# Nanobody variants against a bacterial glyoxalase-family protein

The target was a bacterial glyoxalase/bleomycin resistance protein/dioxygenase: MELGAFSVSLSVSNIEKSKVFYQKLGFEIVGGDQSQNWLILRNGDHSIGLFQGMFEGNIMTFNPGWSSKCQPLESYTDVRELLKEFEAQGVNIIQESISGESGPSSFSIKDPDGNSILIDQHV

The starting binder was a nanobody (VHH): QLQLVESGGGLVQAGGSMRLSCAASGSGGFYFSGWHRQAPGKQRELVAAIFSFIKFYDDSVKGRFTISRDNTKNTVYLQMNSLKVEDTAVYYCARFVLDEDGGKKYWGQGTQVTVSS

Predicted complex (target, then binder):
């Protein structure tokens, strides 16, 4: 069972301060719009999103079918298969948006401490 | 080589409703989607954005507008309710797409929304 590319969406109180902090760690801005209170940063294959005032807590995101470089994989575990397996393991699904038998779809879960996890397939 | 096409605009009376659609063709990369608007003589402003389940709304439209996504149609929607004359603008959809060269922002051609009193 493979989950795909990984990133973290961080809820921040001051996006300018957070941007400067992660730039000191060698992250570079690759997307977003600071005037719209969100930025996407990367260091190598590591992605971090900064979001001010849009949600509470942090969100771990996995993208089935994508490599760490955001490229489609030839072989991967489809999000619908992941959903079925997680339900069989007793994982509580918080929200889902599953369409059809293939293609993009998503669902979210929470770990035992309430940390949000998003499974978001774009392929 | 992503292309965005807005539809659904037109004339509506104040208090009415309208649904805009933004259909995309091309790349399936990691992306954010948003709706912007530009009223005559004003700068283009962000109205709503969606990243997976995370939605953002400008304060002027909160509670009246809803952004949503249909992944099977590669389409993002803006449902606009309780429309006001002040909502009159050209509405543009945008996507920000990550690829191996970094991020690129794509714009549609825009669709006119006119709210009459």
């Amino acid at each position: 069972m493979e989950l795909g590319a990984f990133s973290v969406s961080l809820s921040v109180s001051n996006i300018e301060k957070s941007k400067v902090f992660y730039q000191k760690l060698g992250f570079e801005i690759v997307g977003g719009d600071q005037s719209q209170n969100w930025l996407i940063l990367r260091n190598g294959d590591h992605s971090i999103g900064l979001f001010q005032g849009m949600f509470e807590g942090n969100i771990m995101t996995f993208n089935p079918g994508w490599s760490s470089k955001c490229q489609p994989l030839e072989s991967y575990t489809d999000v619908r298969e992941l959903l079925k397996e997680f339900e069989a393991q007793g994982v509580n699904i918080i929200q889902e948006s599953i369409s059809g038998e293939s293609g993009p779809s998503s669902f979210s879960i929470k770990d035992p401490d309430g940390n949000s996890i998003l499974i978001d397939q774009h392929v | 080589q992503l292309q965005l096409v807005e539809s659904g605009g037109g004339l509506v009376q104040a208090g009415g409703s309208m649904r805009l659609s933004c259909a995309a063709s091309g790349s399936g990369g990691f992306y954010f989607s948003g709706w912007h608007r530009q009223a005559p003589g004003k700068q283009r402003e962000l109205v709503a954005a969606i990243f997976s389940f995370i939605k953002f709304y400008d304060d002027s439209v909160k509670g009246r507008f809803t952004i949503s996504r249909d992944n099977t149609k590669n389409t993002v929607y803006l449902q606009m309710n309780s429309l006001k004359v002040e909502d009159t603008a050209v509405y543009y959809c945008a996507r920000f797409v990550l690829d191996e060269d970094g991020g690129k922002k794509y714009w549609g051609q825009g669709t006119q929304v006119t709210v009459s009193s």

The site spanned several target strands and their adjoining loops. The binder's CDR1 lay against target Trp38, Ile40 and Phe51, and its CDR3 met target Val30 and Gly31. CDR2 covered a surface running from target Met54 and Phe55 to Phe107, Leu118 and Asp120. Residues are numbered sequentially along each chain, not by an antibody scheme.

All structures and binding outcomes here were computed and would need confirming by experiment. Each variant was built on, and compared with, the best design up to that point, called the baseline.

## 1. F51T + S52Y + G102V

For the F51T + S52Y + G102V variant, predicted affinity declined. In the baseline, binder Phe51 rested against target Phe51, while binder Ser52 touched target Leu118 and hydrogen-bonded to Asp120. Binder Gly102 only grazed target Val30. The variant could not be placed reliably on the target, so lost aromatic packing and crowding at position 52 remained untested explanations.

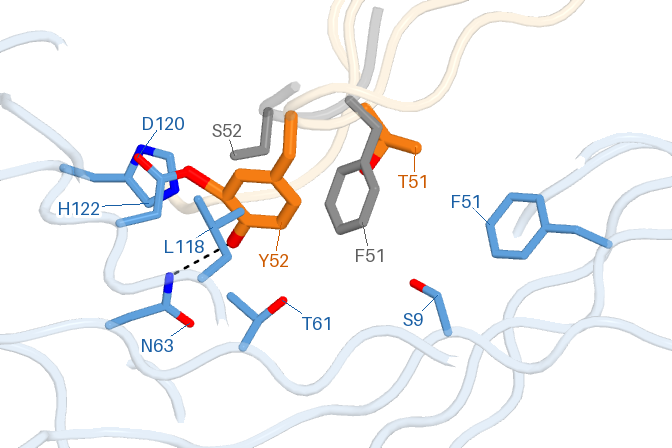
S52Y and F51T, with old side chains in gray, new ones in orange, and target residues including Phe51, Leu118 and Asp120 in blue. Dashes in these pictures mark polar contacts in a single prediction; some don't hold up in repeat predictions, and the text doesn't count them.

## 2. F30A + S52E + E100S

Weaker binding was computed for F30A + S52E + E100S. Binder Phe30 had only brushed target Trp66 and His122, as binder Glu100 had target Gln71. Replacing binder Ser52 with glutamate may have exchanged its hydrogen bond to target Asp120 for charge repulsion, but the modelled complex was too uncertain to show this.

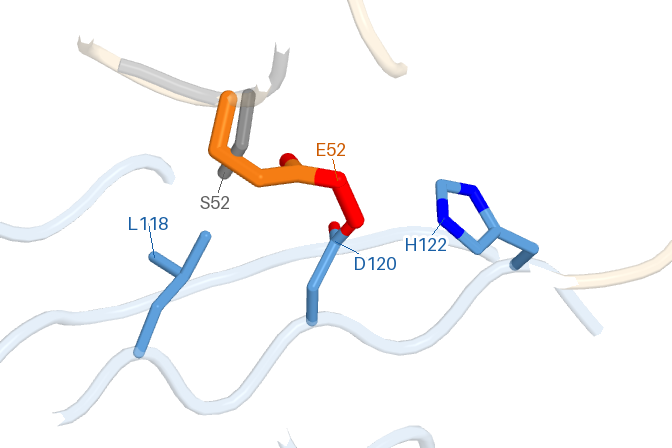
S52E with target Leu118, Asp120 and His122.

## 3. F32L

F32L was evaluated for its effect on binding, and the prediction was neutral. Binder Phe32, in CDR1, contacted target Trp38, Ile40 and Phe51, whereas the smaller leucine kept only Trp38. Elsewhere, binder Glu100 settled against target Gln71 and binder Lys105 formed a salt bridge with target Asp33, possibly offsetting the loss. The substitution was not kept.

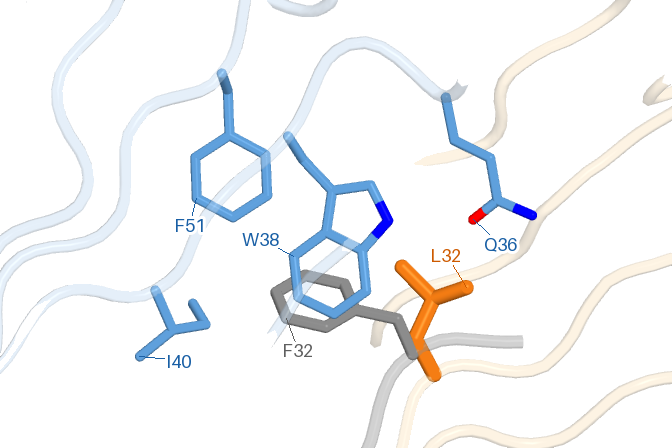
F32L with target Gln36, Trp38, Ile40 and Phe51.

## 4. F51D

Carrying F51D, the binder was predicted to bind much like the baseline. This CDR2 substitution removed the packing against target Phe51 and put a negative charge near target Asp120, while binder Phe96 shifted from target Val30 to Gly32. The contacts did not explain why such unpromising chemistry was tolerated. The starting design remained the baseline.

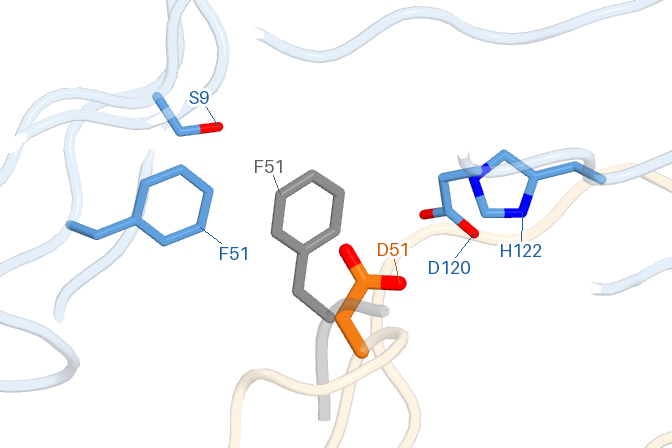
F51D with target Ser9, Phe51, Asp120 and His122.

## 5. F53L

F53L made for a better predicted binder and was carried forward. Leucine at this CDR2 position met the same target residues as phenylalanine: Gln95, Ser97, Ser106, Phe107, Ser108 and Leu118. The smaller hydrophobic side chain may have fitted this strand surface more easily and let its neighbours settle.

Binder Tyr31 gained packing with target Phe51, as did binder Ser52 with target Asp120, and framework His36 hydrogen-bonded to target Gln36. Binder Arg69 lost its salt bridge to target Asp120, and binder Phe96 left target Val30.

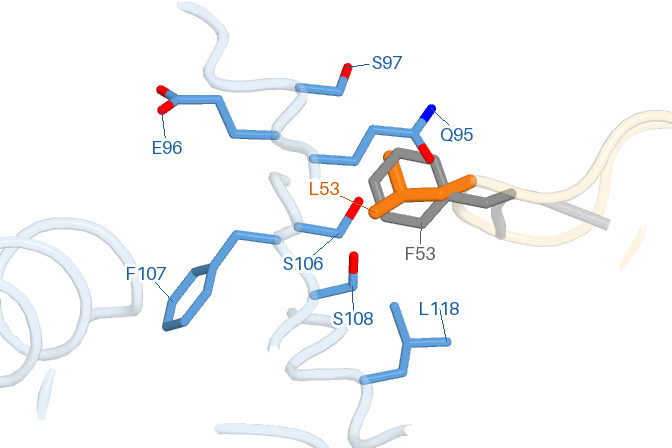
F53L with target Gln95, Ser97, Ser106, Phe107, Ser108 and Leu118.

## 6. F32M

F32M raised predicted affinity and joined the baseline. Binder Phe32 had by then been lying against target Trp38 and Met54, and methionine retained only Trp38. Binder Gly29 gained a backbone hydrogen bond with target His122, while framework Leu46 lost contact with target Gln36. The side chain's own contacts did not account for the gain, though flexible, unbranched methionine may have let CDR1 sit better than phenylalanine or leucine did.

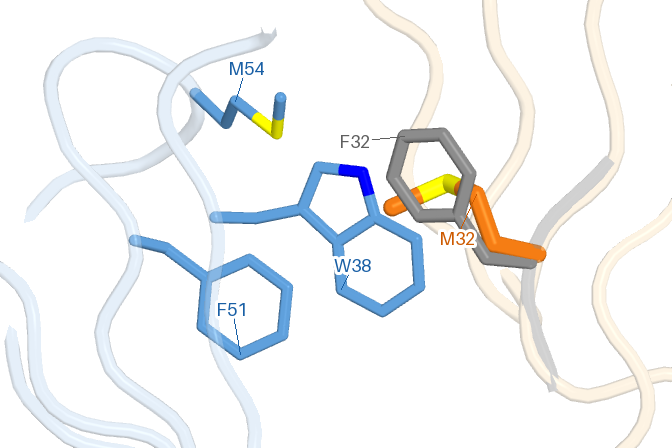
F32M with target Trp38, Phe51 and Met54.

## 7. K55T + F96D + D99G

With K55T + F96D + D99G, modelled affinity improved, and all three substitutions were kept. In CDR3, binder Phe96 had covered target Gly31, Gly32 and Trp38, whereas aspartate contacted only Trp38. Binder Thr55 grazed target Met54, where lysine had made no lasting contact. Binder position 99 stayed loosely near target Arg42, Lys69 and Cys70.

Binder Tyr31, Leu53 and Leu98 gained packing with target His122, Glu96 and Trp66, respectively. Binder Phe30 lost a backbone hydrogen bond to target His122, and binder Asn71 came away from target Pro104. The loops may have settled more favorably, but no single substitution could be credited.

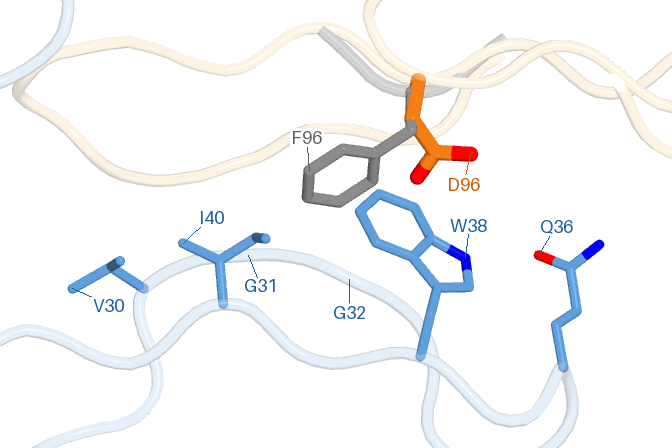
F96D with target residues including Gly31, Gly32 and Trp38.

## 8. G102R

Essentially unaltered binding was computed for G102R, and the baseline kept glycine. Binder Gly102, in CDR3, had skimmed target Val30, and arginine made only slight contact with target Ile29 and Val30. A new backbone hydrogen bond from binder Glu100 to target Arg42 brought no evident benefit. Position 102 seemed peripheral enough to accept a large charged side chain.

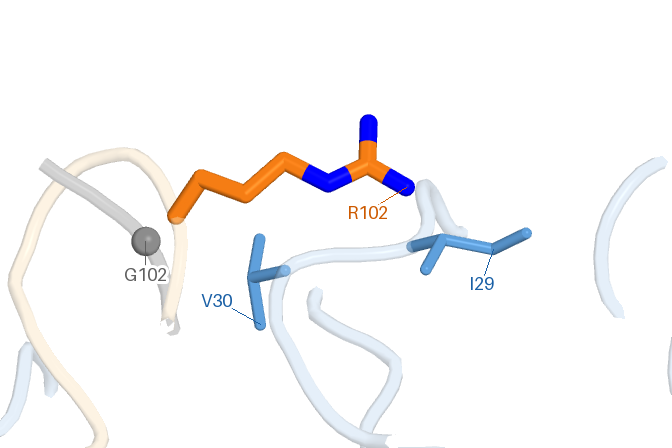
G102R with target Ile29 and Val30.

## 9. F30Y + Y31F + M32L

The prediction for F30Y + Y31F + M32L was unfavorable. Within CDR1, binder Tyr30 gained a backbone hydrogen bond to target His122. Without its hydroxyl, binder residue 31 kept target Trp38, Phe51 and His122 but lost Ile40. Binder Leu32 contacted target Trp38, as methionine had. Farther away, binder Glu100 lost its packing and backbone hydrogen bond with target Lys69. These losses may have outweighed the gain, but the substitutions' effects could not be separated.

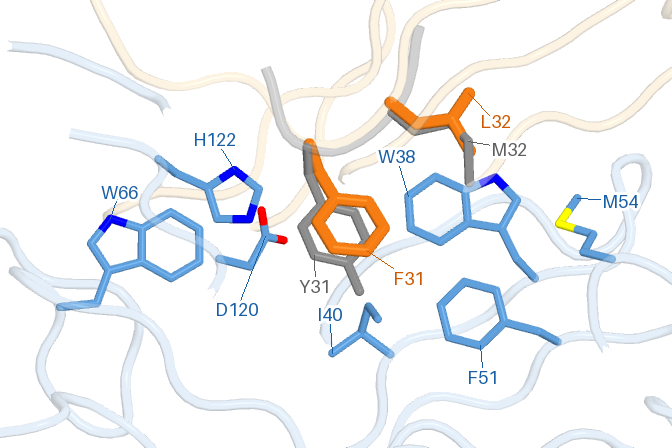
Y31F and M32L with target residues including Trp38, Ile40, Phe51 and His122.

## 10. T55P

Carrying T55P, the binder was predicted to bind better than the baseline, and replaced it. Like threonine, proline at this CDR2 position scarcely reached target Met54. Binder Met32, however, gained target Phe51 and Met54, binder Tyr31 exchanged target Phe51 for Trp66, and binder Phe51 lost target Met54. Since proline restricts the backbone, the benefit plausibly came from shaping the loop and repositioning nearby side chains.

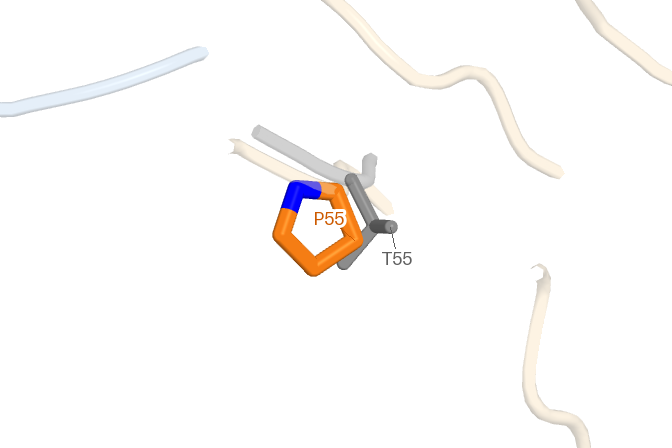
T55P, with no target residue near enough to be drawn.

## 11. I54T + G103I + K105R

I54T + G103I + K105R made for a far worse predicted binder. Binder Thr54 still met target Phe55, though with a more polar side chain. Binder Ile103 preserved glycine's backbone hydrogen bond to target Val30 and added packing against Gly31 and Ile40. Binder Arg105 kept lysine's hydrogen bond to target Gln36 but lost the salt bridge and packing with Asp33.

CDR1 also shifted, losing contacts with target Met54, Trp66 and His122 while binder Tyr31 regained target Phe51. The broken charge pair and added bulk at position 103 were both plausible causes.

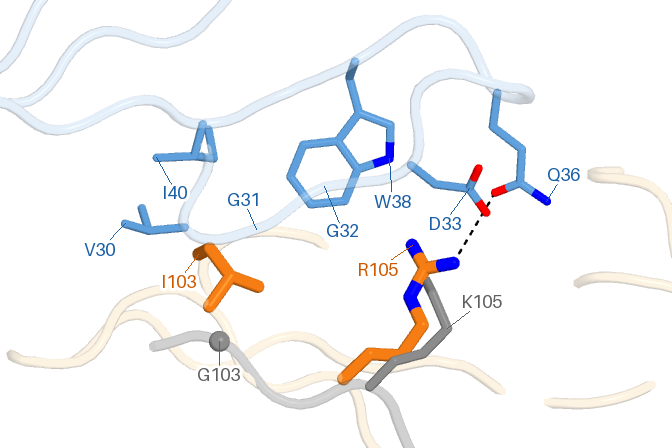
G103I and K105R with target residues including Val30, Gly31, Asp33, Gln36 and Ile40.

## 12. G99K

G99K left predicted affinity about the same and was not adopted. Glycine and lysine at this CDR3 position both made only glancing contact with target Lys69 and Cys70. The new charge probably stayed exposed to solvent, where it mattered little.

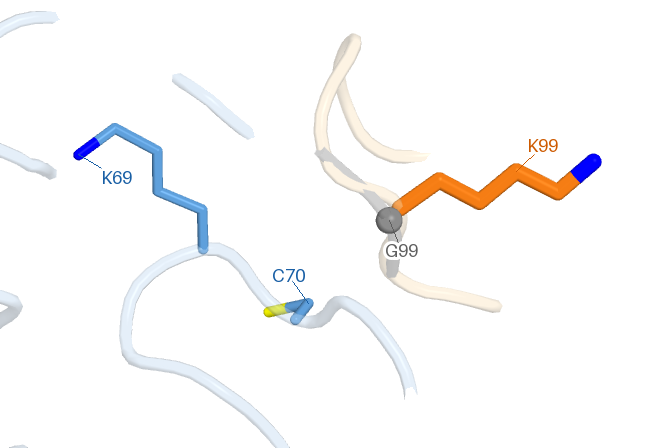
G99K with target Lys69 and Cys70.

## 13. K105F

For the K105F variant, predicted affinity fell sharply. Binder Lys105, in CDR3, had lain against target Asp33, formed a salt bridge with it and hydrogen-bonded to target Gln36. Phenylalanine retained the packing but could make neither polar interaction. Renewed contact between binder Leu46 and target Gln36, and a hydrogen bond from binder Asp96 to target Trp38, did not compensate. This single substitution pointed to lysine's charged amino group as a major contributor.

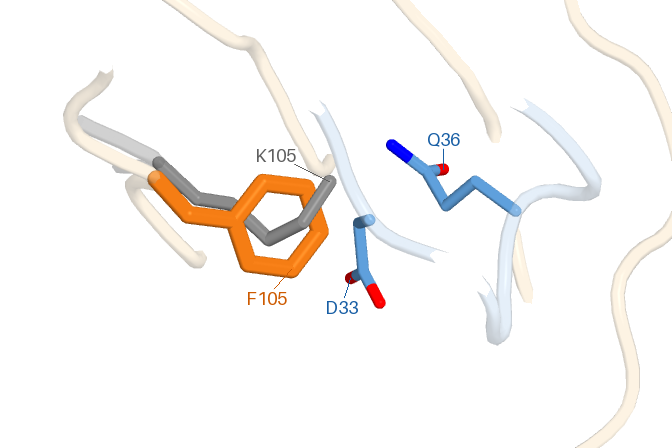
K105F with target Asp33 and Gln36.

## 14. G103A

Weaker binding was computed for G103A. Binder Ala103 kept the backbone hydrogen bond with target Val30 and added contact with Gly31, so the contacts alone did not explain the decline. Glycine may have allowed a backbone conformation, or a close approach to the target strand, that even a methyl group hindered. That would also fit the isoleucine-containing variant 11.

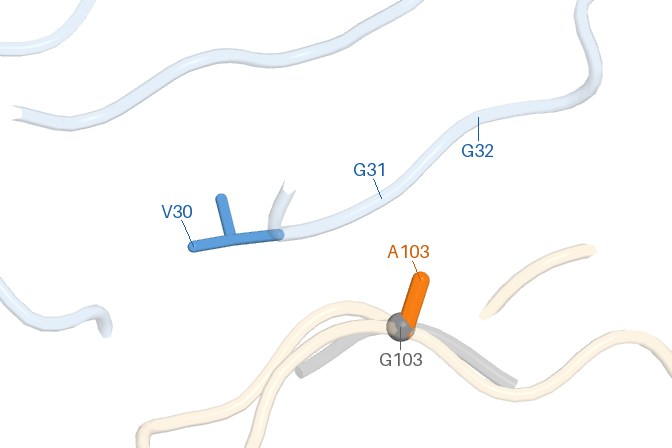
G103A with target Val30, Gly31 and Gly32.

## 15. G29R + D96G + G99A

G29R + D96G + G99A was evaluated, and the prediction was strongly unfavorable. Binder Arg29 contacted target Pro104 and hydrogen-bonded to the backbone of His122, replacing glycine's backbone-to-backbone bond. Binder Gly96 gave up most of aspartate's contact with target Trp38, and binder Ala99 had no consistent partner.

Framework Asn71 and Thr72 also came away from target Pro104 and Ser99, although binder Ile54 gained target Ile59. Since position 99 had tolerated lysine, the substitutions at 29 and 96 were the likelier causes.

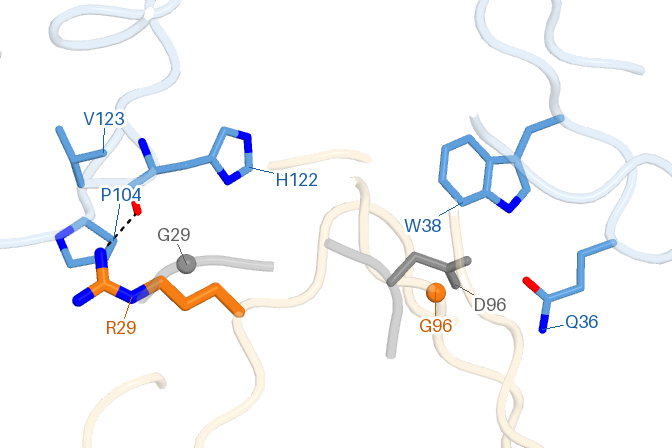
G29R and D96G with target residues including Trp38, Pro104 and His122.

## 16. S52H

Carrying S52H, the binder was expected to bind far worse than the baseline. Binder Ser52 had hydrogen-bonded to target Ser106 and Asp120 while fitting against Leu118 and Asp120. Histidine kept the Ser106 bond and lay against target Ser106, Phe107 and Leu118, but lost Asp120.

Binder Tyr31 and Thr72 lost target Trp66 and Ser99, respectively, and binder Asn71 lost its hydrogen bond to target Pro104. The ring probably needed more room than this polar site offered, consistent with the tyrosine and glutamate in variants 1 and 2.

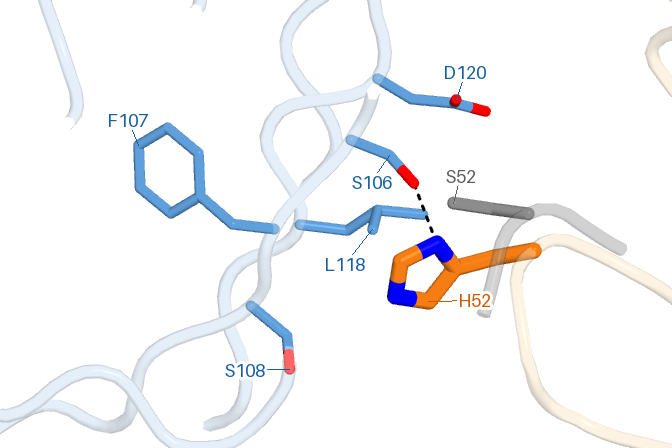
S52H with target Ser106, Phe107, Ser108, Leu118 and Asp120.

## 17. G28F + F30Y + K105Q

G28F + F30Y + K105Q made for a much poorer binder in the prediction. Binder position 28 remained marginal to the interface, and binder Tyr30 again formed a backbone hydrogen bond to target His122. Binder Gln105 only brushed target Asp33 and Gln36, losing lysine's salt bridge and hydrogen bond.

Binder Tyr31 moved from target His122 to Phe51, and binder Leu98 from target Trp66 to Val30. In light of K105F, losing the lysine was the likeliest cause, though it was not isolated here.

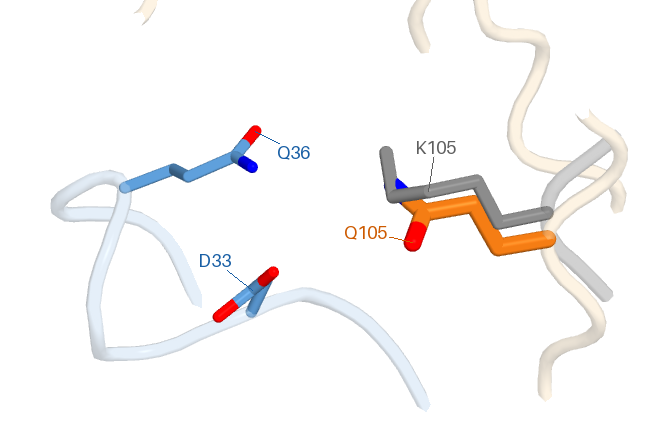
K105Q with target Asp33 and Gln36.

## The best design and what the predictions favored

The best design was variant 10: QLQLVESGGGLVQAGGSMRLSCAASGSGGFYMSGWHRQAPGKQRELVAAIFSLIPFYDDSVKGRFTISRDNTKNTVYLQMNSLKVEDTAVYYCARDVLGEDGGKKYWGQGTQVTVSS

It carried F32M + F53L + K55P + F96D + D99G relative to the start. Its predicted binding was far better than the starting design's, and its interface was modelled with confidence.

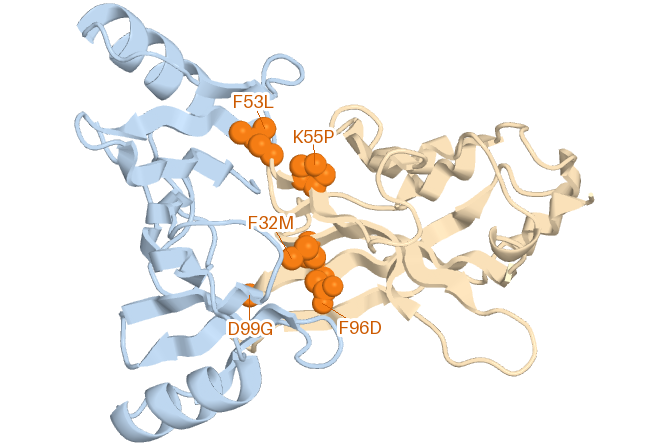
The whole final complex, with the target in pale blue, the binder in pale orange and side chains that differ from the start as orange spheres.

Hydrophobic packing carried much of the modelled interface. The predictions favored leucine over phenylalanine at binder position 53, against target Phe107 and Leu118. They also favored methionine at binder position 32, against target Trp38, Phe51 and Met54, beside an aromatic residue at 31. Proline at binder position 55 helped, apparently indirectly, while binder Asp96 and Gly99 were supported only as part of a combined change. Binder positions 99 and 102 accepted long basic side chains without benefit.

The clearest predicted requirements were a small hydrogen-bonding serine at binder position 52 for target Ser106 and Asp120, lysine at 105 for target Asp33 and Gln36, and glycine at 103 for backbone pairing with target Val30. The predictions favored keeping all three, and avoiding bulk at 52, added side chains at 103 and substitutions at 105 that break the salt bridge, even those that preserve the positive charge.